# Nanobody side chains at a molybdate transporter ATP-binding protein

The site chosen on this Acetobacterium molybdate transporter ATP-binding protein posed a mixed chemical problem. Acidic, basic and amide side chains lay among hydrophobic ones, so a binder had to cover nonpolar surface without leaving polar groups stranded. All structures and binding effects reported here were predicted by computation, and none was measured.

Target sequence: MNDELLYTPEEISQKLKITKNTVYEMVKRGDLEAHRLGKHLRISQSQFDNYLLKSKGSANQYQGTVFMEGDDQFVKIDDVNIHVHTDLTGAVKLSIRPEDIILSLEPFTSSARNIFKGQVVDLIDNADGVKVILDIGIPIMSLITRKSLENMKISKGCELYAVFKTMSITVYK

Starting nanobody: DVQLQESGGGLVQAGGSLRLSCAASGSTSSLFNMGWWRQAPGKEREFVARIILGDYIKLADSVKGRFTISIDSAENTLALQMNRLKPEDTAVYYCFASNFLKYWGQGTQVTVSS

A model of the two together, with the target as the first chain:
Amino acid sequence: MNDELLYTPEEISQKLKITKNTVYEMVKRGDLEAHRLGKHLRISQSQFDNYLLKSKGSANQYQGTVFMEGDDQFVKIDDVNIHVHTDLTGAVKLSIRPEDIILSLEPFTSSARNIFKGQVVDLIDNADGVKVILDIGIPIMSLITRKSLENMKISKGCELYAVFKTMSITVYK
Amino acid sequence: DVQLQESGGGLVQAGGSLRLSCAASGSTSSLFNMGWWRQAPGKEREFVARIILGDYIKLADSVKGRFTISIDSAENTLALQMNRLKPEDTAVYYCFASNFLKYWGQGTQVTVSS
């Protein structure tokens, strides 16, 4: 369990191709977690892997358990059963990119196996587009354009469907 | 690392009230989804209430109108106000909180006698 490599800020700076000072600033800001041993910083493999996942803009991360129902695979997260495709079993983690979540005003038939009704929790409008946070039983984030937000008349409290393909889900340990 | 500690459980007569609290400690600044689940003897754990990003609230239908969920930011605590309690509300109540990781408390017993 504790066989993880510990990296120095210098080693992290080399892996990310940034300055060592930038690594120290990342830790100071809370962007990168680290262990502090006196005035020395050490970054575990787990801390580095978590940074890489977060820096790819992936906000939809979950922990659940794989189970089968007939020929279909699911991961159960709270009361939500998400269709997955994986050779993994037992306890797993899921990652779904916000840009891979389609928002729909109405249910519809498609190749996407995951369709969940949800209520808009919040909207975060910035330069990259609009992040729409829904409660589908778990919080889920979709990234859409401002034009789509306007055309669909999405606001806080609206009911929408979150739609995403099994192939858009990364399942890992 | 986050630790959750529930308090406020106990024995109460039907029609009475209890207030559960959940104190969160550790690296709590990134928690955005917090709430309560319960497990009655011989039953699966069931959802009671959640609060997302501090102001979006969802309650289970079975407790709507009777229970209120809130966050006391000054004390860094999650609360569940339970009114007009019924024997069917008897369960162990678990606090949960999450960011991308999920954290659970140890549970607090609520017993509602007729």
């Amino acid at each position: 369990m504790n066989d993880e490599l510990l990296y120095t800020p210098e080693e992290i700076s080399q892996k990310l191709k940034i300055t060592k000072n930038t690594v120290y600033e990342m830790v100071k800001r809370g962007d990168l977690e680290a262990h502090r041993l006196g005035k020395h910083l050490r970054i575990s493999q787990s801390q580095f892997d978590n940074y890489l996942l977060k820096s790819k803009g992936s906000a939809n991360q979950y922990q659940g358990t794989v189970f089968m129902e007939g020929d279909d695979q699911f991961v159960k997260i709270d009361d939500v059963n998400i269709h997955v495709h994986t050779d993994l079993t037992g306890a797993v983690k899921l990652s779904i990119r916000p840009e891979d979540i389609i928002l729909s005003l109405e249910p519809f038939t498609s190749s996407a196996r995951n369709i969940f009704k949800g209520q808009v929790v919040d909207l975060i409008d910035n330069a990259d587009g609009v992040k729409v946070i829904l409660d589908i039983g778990i919080p889920i984030m979709s990234l859409i354009t401002r034009k789509s937000l306007e055309n669909m008349k999405i606001s806080k409290g609206c009911e929408l469907y979150a739609v995403f393909k099994t192939m858009s889900i990364t399942v890992y340990k | 690392d986050v630790q959750l500690q529930e308090s406020g459980g106990g024995l109460v007569q039907a029609g009475g009230s209890l207030r559960l609290s959940c104190a969160a400690s550790g690296s709590t600044s990134s928690l955005f989804n917090m709430g309560w689940w319960r497990q009655a003897p011989g039953k699966e754990r069931e959802f009671v209430a959640r609060i997302i990003l501090g102001d979006y609230i969802k309650l289970a239908d079975s407790v709507k109108g009777r229970f209120t969920i809130s966050i006391d930011s000054a004390e860094n605590t999650l609360a569940l106000q339970m009114n007009r309690l019924k024997p069917e509300d008897t369960a162990v109540y678990y606090c949960f909180a999450s960011n991308f990781l999920k954290y659970w408390g140890q549970g607090t017993q609520v017993t509602v006698s007729s």

Residues are numbered sequentially along each chain, without an antibody numbering scheme. Each design was made from, and compared with, the running best.

## Polar positions in CDR2 and CDR3

The sequence containing the CDR2 swaps Tyr56 to Ala and Lys58 to His was predicted to bind far more loosely. No reliable pose emerged. Tyr56 had hydrogen-bonded to target Gln119 and Asp135 and rested against Val121, whereas Lys58 had only grazed Asp135. Losing the tyrosine was the likelier cause, although the swaps were not separated.

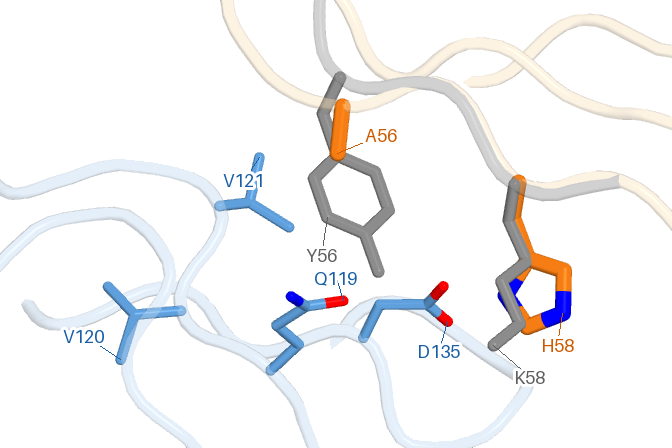
Tyr56 to Ala and Lys58 to His near target Gln119, Val121 and Asp135, with old side chains gray, new ones orange and target residues blue. The close-ups each come from a single predicted structure, whose polar contacts are dashed; some don't hold up in repeat predictions, and the text doesn't count them.

For Lys102 to Arg with Tyr103 to Phe, both in CDR3, the model expected binding to rise. Arginine kept the salt bridge that lysine had made with target Asp78, and neither residue at 103 touched the target steadily. The contacts thus did not explain the gain. This design became the running best.

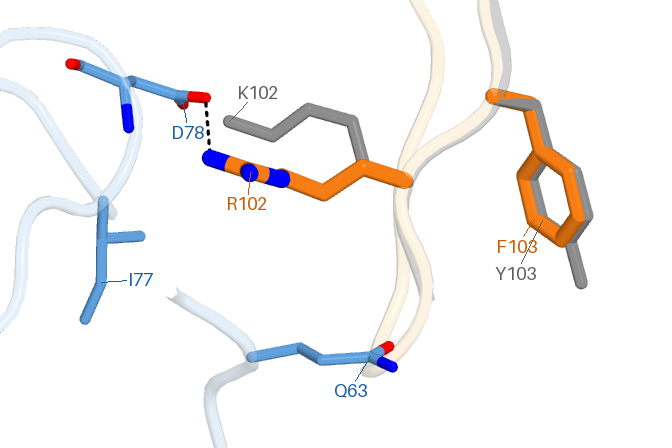
Lys102 to Arg and Tyr103 to Phe, with target Gln63, Ile77 and Asp78.

## The three loops and their edge contacts

When Leu53 to Ser in CDR2 and Leu101 to Trp in CDR3 were introduced, predicted binding declined sharply. Ser53 replaced light, largely nonpolar contacts with a hydrogen bond to target Asp122. Trp101 hydrogen-bonded to target Gln61 and lay against Lys93, where leucine had only brushed Gln63. The pose shifted, taking binder Ile52 off target Pro139 and moving binder Phe100 from Gln61 to Pro139 and Met141. The new hydrogen bonds evidently did not guarantee a better fit, and the pair was dropped.

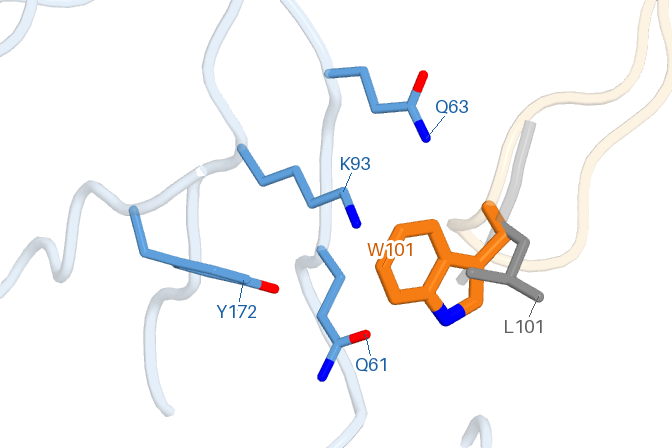
Leu101 to Trp, with target Gln61, Gln63, Lys93 and Tyr172.

The computed change for Ser29 to Glu in CDR1 with Asn99 to Gly in CDR3 was a decrease in binding. Neither original residue had a steady target contact, and only Glu29 gained any, skimming target Asp49 and Leu52. Repulsion from Asp49 or a looser CDR3 might have been responsible. Neither swap was kept.

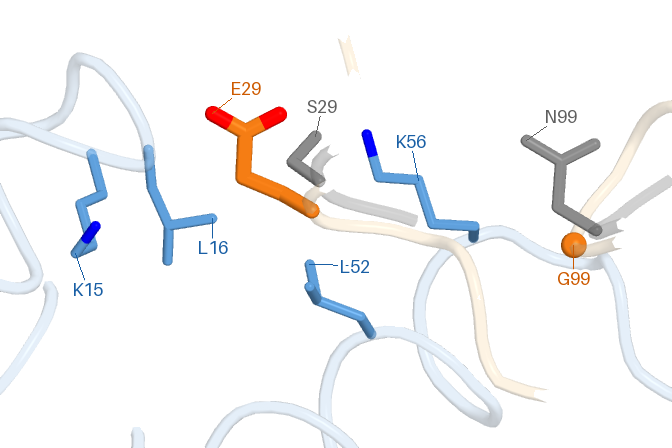
Ser29 to Glu and Asn99 to Gly, with target Lys15, Leu16, Leu52 and Lys56.

The next design combined Ser98 to Gly with Leu101 to Trp in CDR3, and it improved predicted binding. Position 98 made no steady contact before or after. In a shifted pose, Trp101 spread over target Gln61, Tyr62, Gln63 and Lys93 and formed a backbone-to-backbone hydrogen bond with Gln61. A broad indole ring can cover the aliphatic stems of such polar residues. Since tryptophan had also appeared in the Ser53 design, either serine had been harmful there or glycine helped the loop seat the ring here. Both swaps entered the running best.

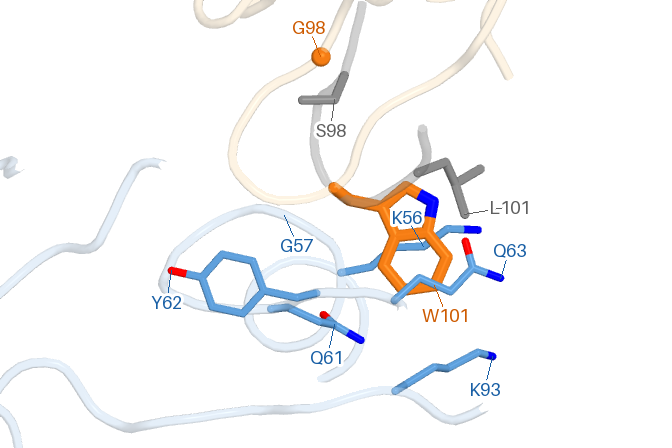
Ser98 to Gly and Leu101 to Trp, with target Gln61, Tyr62, Gln63 and Lys93.

## CDR2 at target Asp135

The affinity of the variant with Arg50 to Ser and Tyr56 to Arg was predicted to sink far below the running best. The complex could not be placed with confidence. Arg50 had formed a salt bridge with target Asp135 and a hydrogen bond to the Gly137 backbone, so both principal partners of Asp135 had changed at once. A positive charge at 56 apparently could not stand in for them, and the design was discarded.

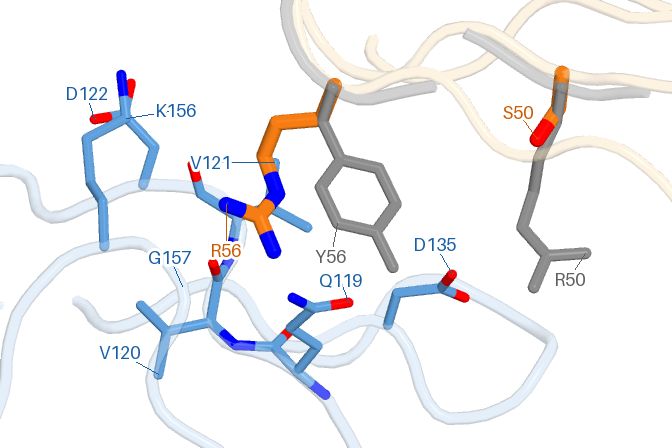
Arg50 to Ser and Tyr56 to Arg, with target Gln119, Val121, Asp135 and Lys156.

## CDR3 at target Gln61 and Asp78

The sequence containing Phe100 to Ser and Trp101 to Gln bound more loosely in the prediction. Phe100 had lain between the target stretch from Ser58 to Tyr62 and the hydrophobic Pro139, Ile140 and Met141. After a pose shift, Ser100 made backbone hydrogen bonds with Gln61 and Gln63, while Gln101 scarcely reached Gln63. These polar contacts seemed a poor exchange for the aromatic rings, which were retained.

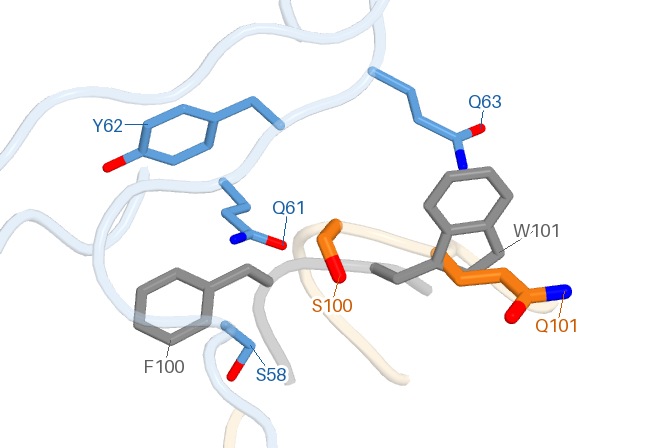
Phe100 to Ser and Trp101 to Gln, with target Ser58, Gln61, Tyr62 and Gln63.

For Arg102 to Ile alone, the model expected binding to fall. The salt bridge with target Asp78 gave way to a backbone hydrogen bond with Gln63. Isoleucine has no charge to offer a carboxylate, which probably accounted for the loss, and arginine stayed.

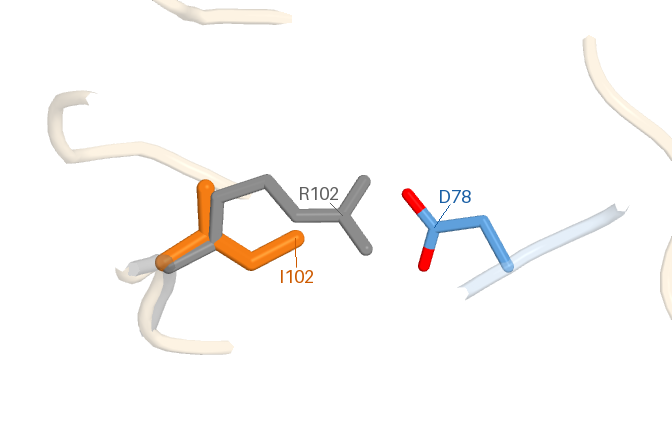
Arg102 to Ile, with target Asp78.

When Trp101 to Gly was introduced, modelled binding declined. The pose moved, the hydrogen bond to target Gln61 and the ring's coverage disappeared, and only a faint contact with Gln63 remained. This lone swap supported a contribution from the tryptophan itself, which was kept.

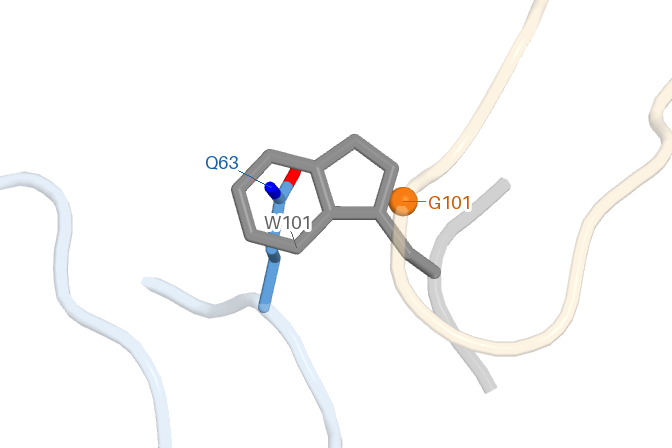
Trp101 to Gly, with target Gln63.

The computed effect of Arg102 to Leu was a large decrease in binding. Like isoleucine, leucine traded the salt bridge to target Asp78 for a backbone hydrogen bond to Gln63, again pointing to a need for positive charge. Binder Arg50 also lost its close fit against target Gly137, but the contacts did not clearly explain why leucine cost more. It was not adopted.

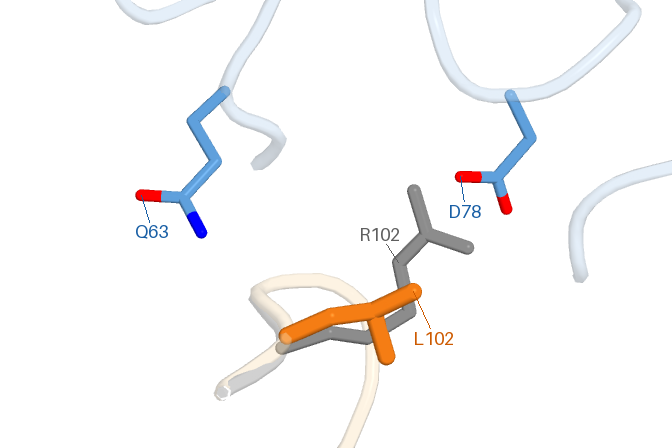
Arg102 to Leu, with target Gln63 and Asp78.

## CDR1 and CDR2 around target Lys56 and Val121

The next swap, Leu53 to Met in CDR2, strengthened predicted binding. Leucine had rested on target Asp122, and methionine extended that contact to Val121 and Asp49. A longer, flexible nonpolar chain appeared to fill this space better, consistent with the poor showing of the design bearing the small, polar Ser53. Met53 joined the running best.

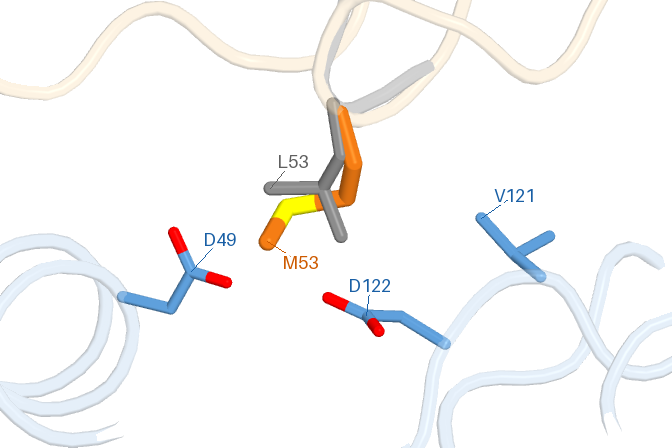
Leu53 to Met, with target Asp49, Val121 and Asp122.

The predicted affinity of the CDR1 variant Ser27 to Val stayed about level with the running best. Serine had only grazed target Lys56, and valine made no steady contact. The position seemed peripheral, and the swap was not carried forward.

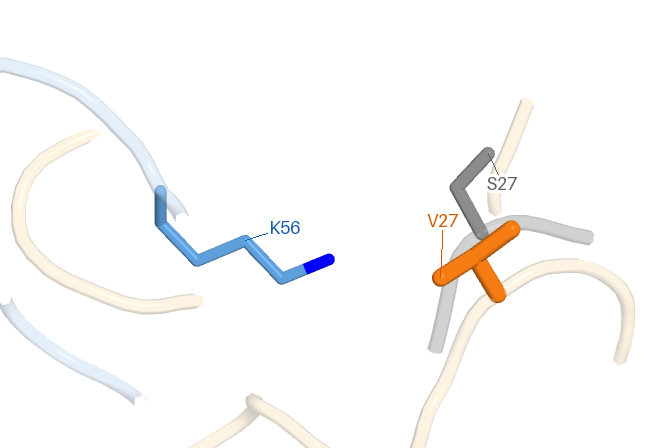
Ser27 to Val, with target Lys56.

The sequence containing Ser30 to Gly in CDR1 and Arg102 to Lys in CDR3 was predicted to bind about as tightly. Glycine gave up serine's contact with target Lys56, while lysine preserved the salt bridge with Asp78. Unless the effects cancelled, the Lys56 contact mattered little and either cation served at 102. The running best was unchanged.

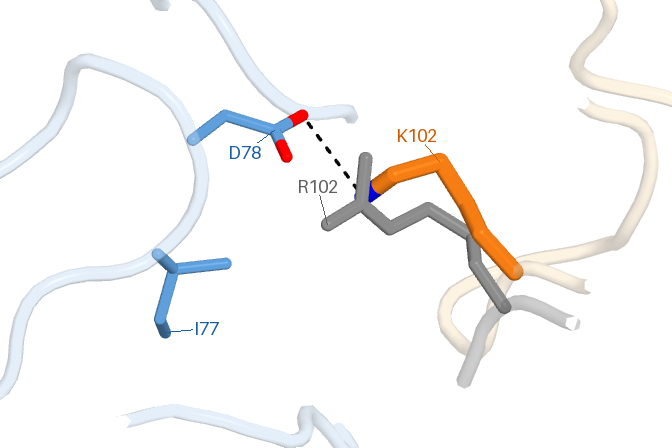
Arg102 to Lys, with target Ile77 and Asp78.

For Phe32 to Thr in CDR1 with Ile52 to Met in CDR2, the model expected binding roughly to hold. Threonine lost the ring's contacts with target Leu53 and Pro139. Methionine kept isoleucine's contacts with Val121 and Asp135 and also reached Pro139, possibly offsetting that loss. Neither swap was retained.

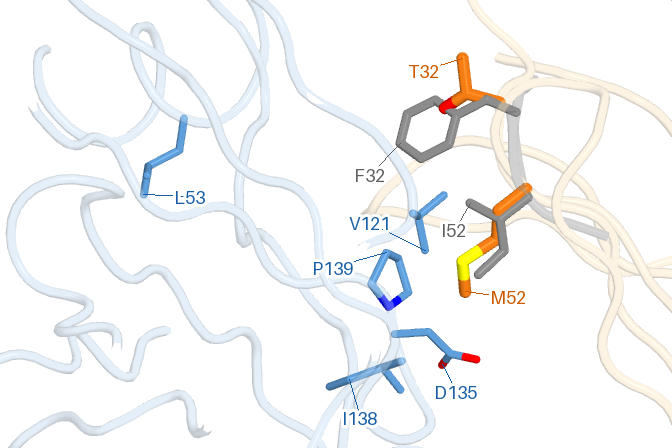
Phe32 to Thr and Ile52 to Met, with target Leu53, Val121, Asp135 and Pro139.

When Tyr56 to Arg was introduced by itself, predicted binding declined. Arginine still hydrogen-bonded to target Gln119, covered Val121 and formed a salt bridge with Asp135. However, binder Ile52 left Val121 and Asp135, and Arg50 eased away from Gly137, losses apparently not offset by new contacts elsewhere. The rigid ring may have organized its neighbours better, and tyrosine stayed. The decline was milder than when this swap accompanied Arg50 to Ser, suggesting that Arg50 mattered too.

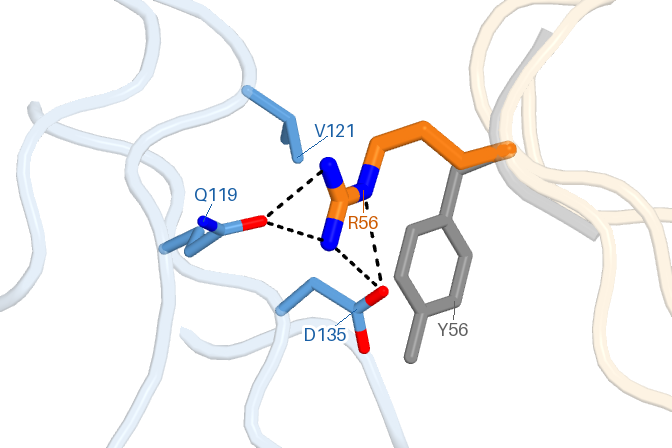
Tyr56 to Arg, with target Gln119, Val121 and Asp135.

## The assembled interface

The best design overall carried Leu53 to Met, Ser98 to Gly, Leu101 to Trp, Lys102 to Arg and Tyr103 to Phe. It was predicted to bind far better than the starting nanobody, with a confidently modelled interface.

Final sequence: DVQLQESGGGLVQAGGSLRLSCAASGSTSSLFNMGWWRQAPGKEREFVARIIMGDYIKLADSVKGRFTISIDSAENTLALQMNRLKPEDTAVYYCFAGNFWRFWGQGTQVTVSS

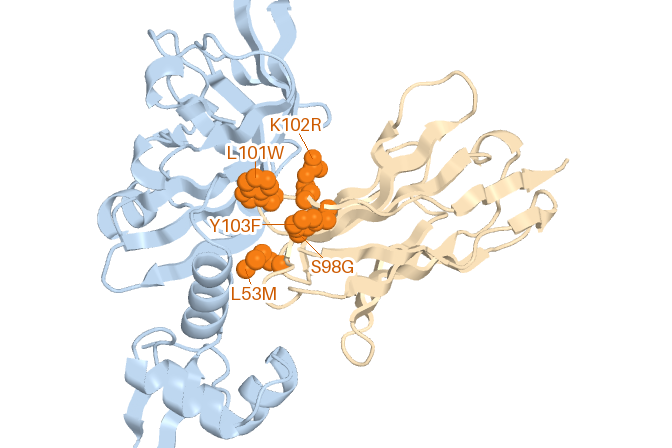
The whole final complex, with the target pale blue, the binder pale orange and side chains that differ from the start as orange spheres.

## What the target asks of a binder

In CDR2, the predictions favored Arg50 facing target Asp135, a tyrosine at 56 combining hydrogen bonds with a ring against Val121, and a long nonpolar residue at 53 spanning Asp49, Val121 and Asp122. In CDR3, they favored tryptophan at 101 over the Gln61 strand and a cation at 102 for Asp78. Phe100 contacted a broad surface including Pro139 to Met141, although it was never varied alone. Gly98 and Phe103 arrived in favorable pairs without individual proof of benefit, and CDR1 positions 27, 30 and 32 appeared more tolerant.

The predictions argued against aliphatic residues at 102, shrinking Trp101, replacing Tyr56 and, less certainly, serine at 50 or 53. A new hydrogen bond or salt bridge did not improve modelled binding when it came at the expense of established packing.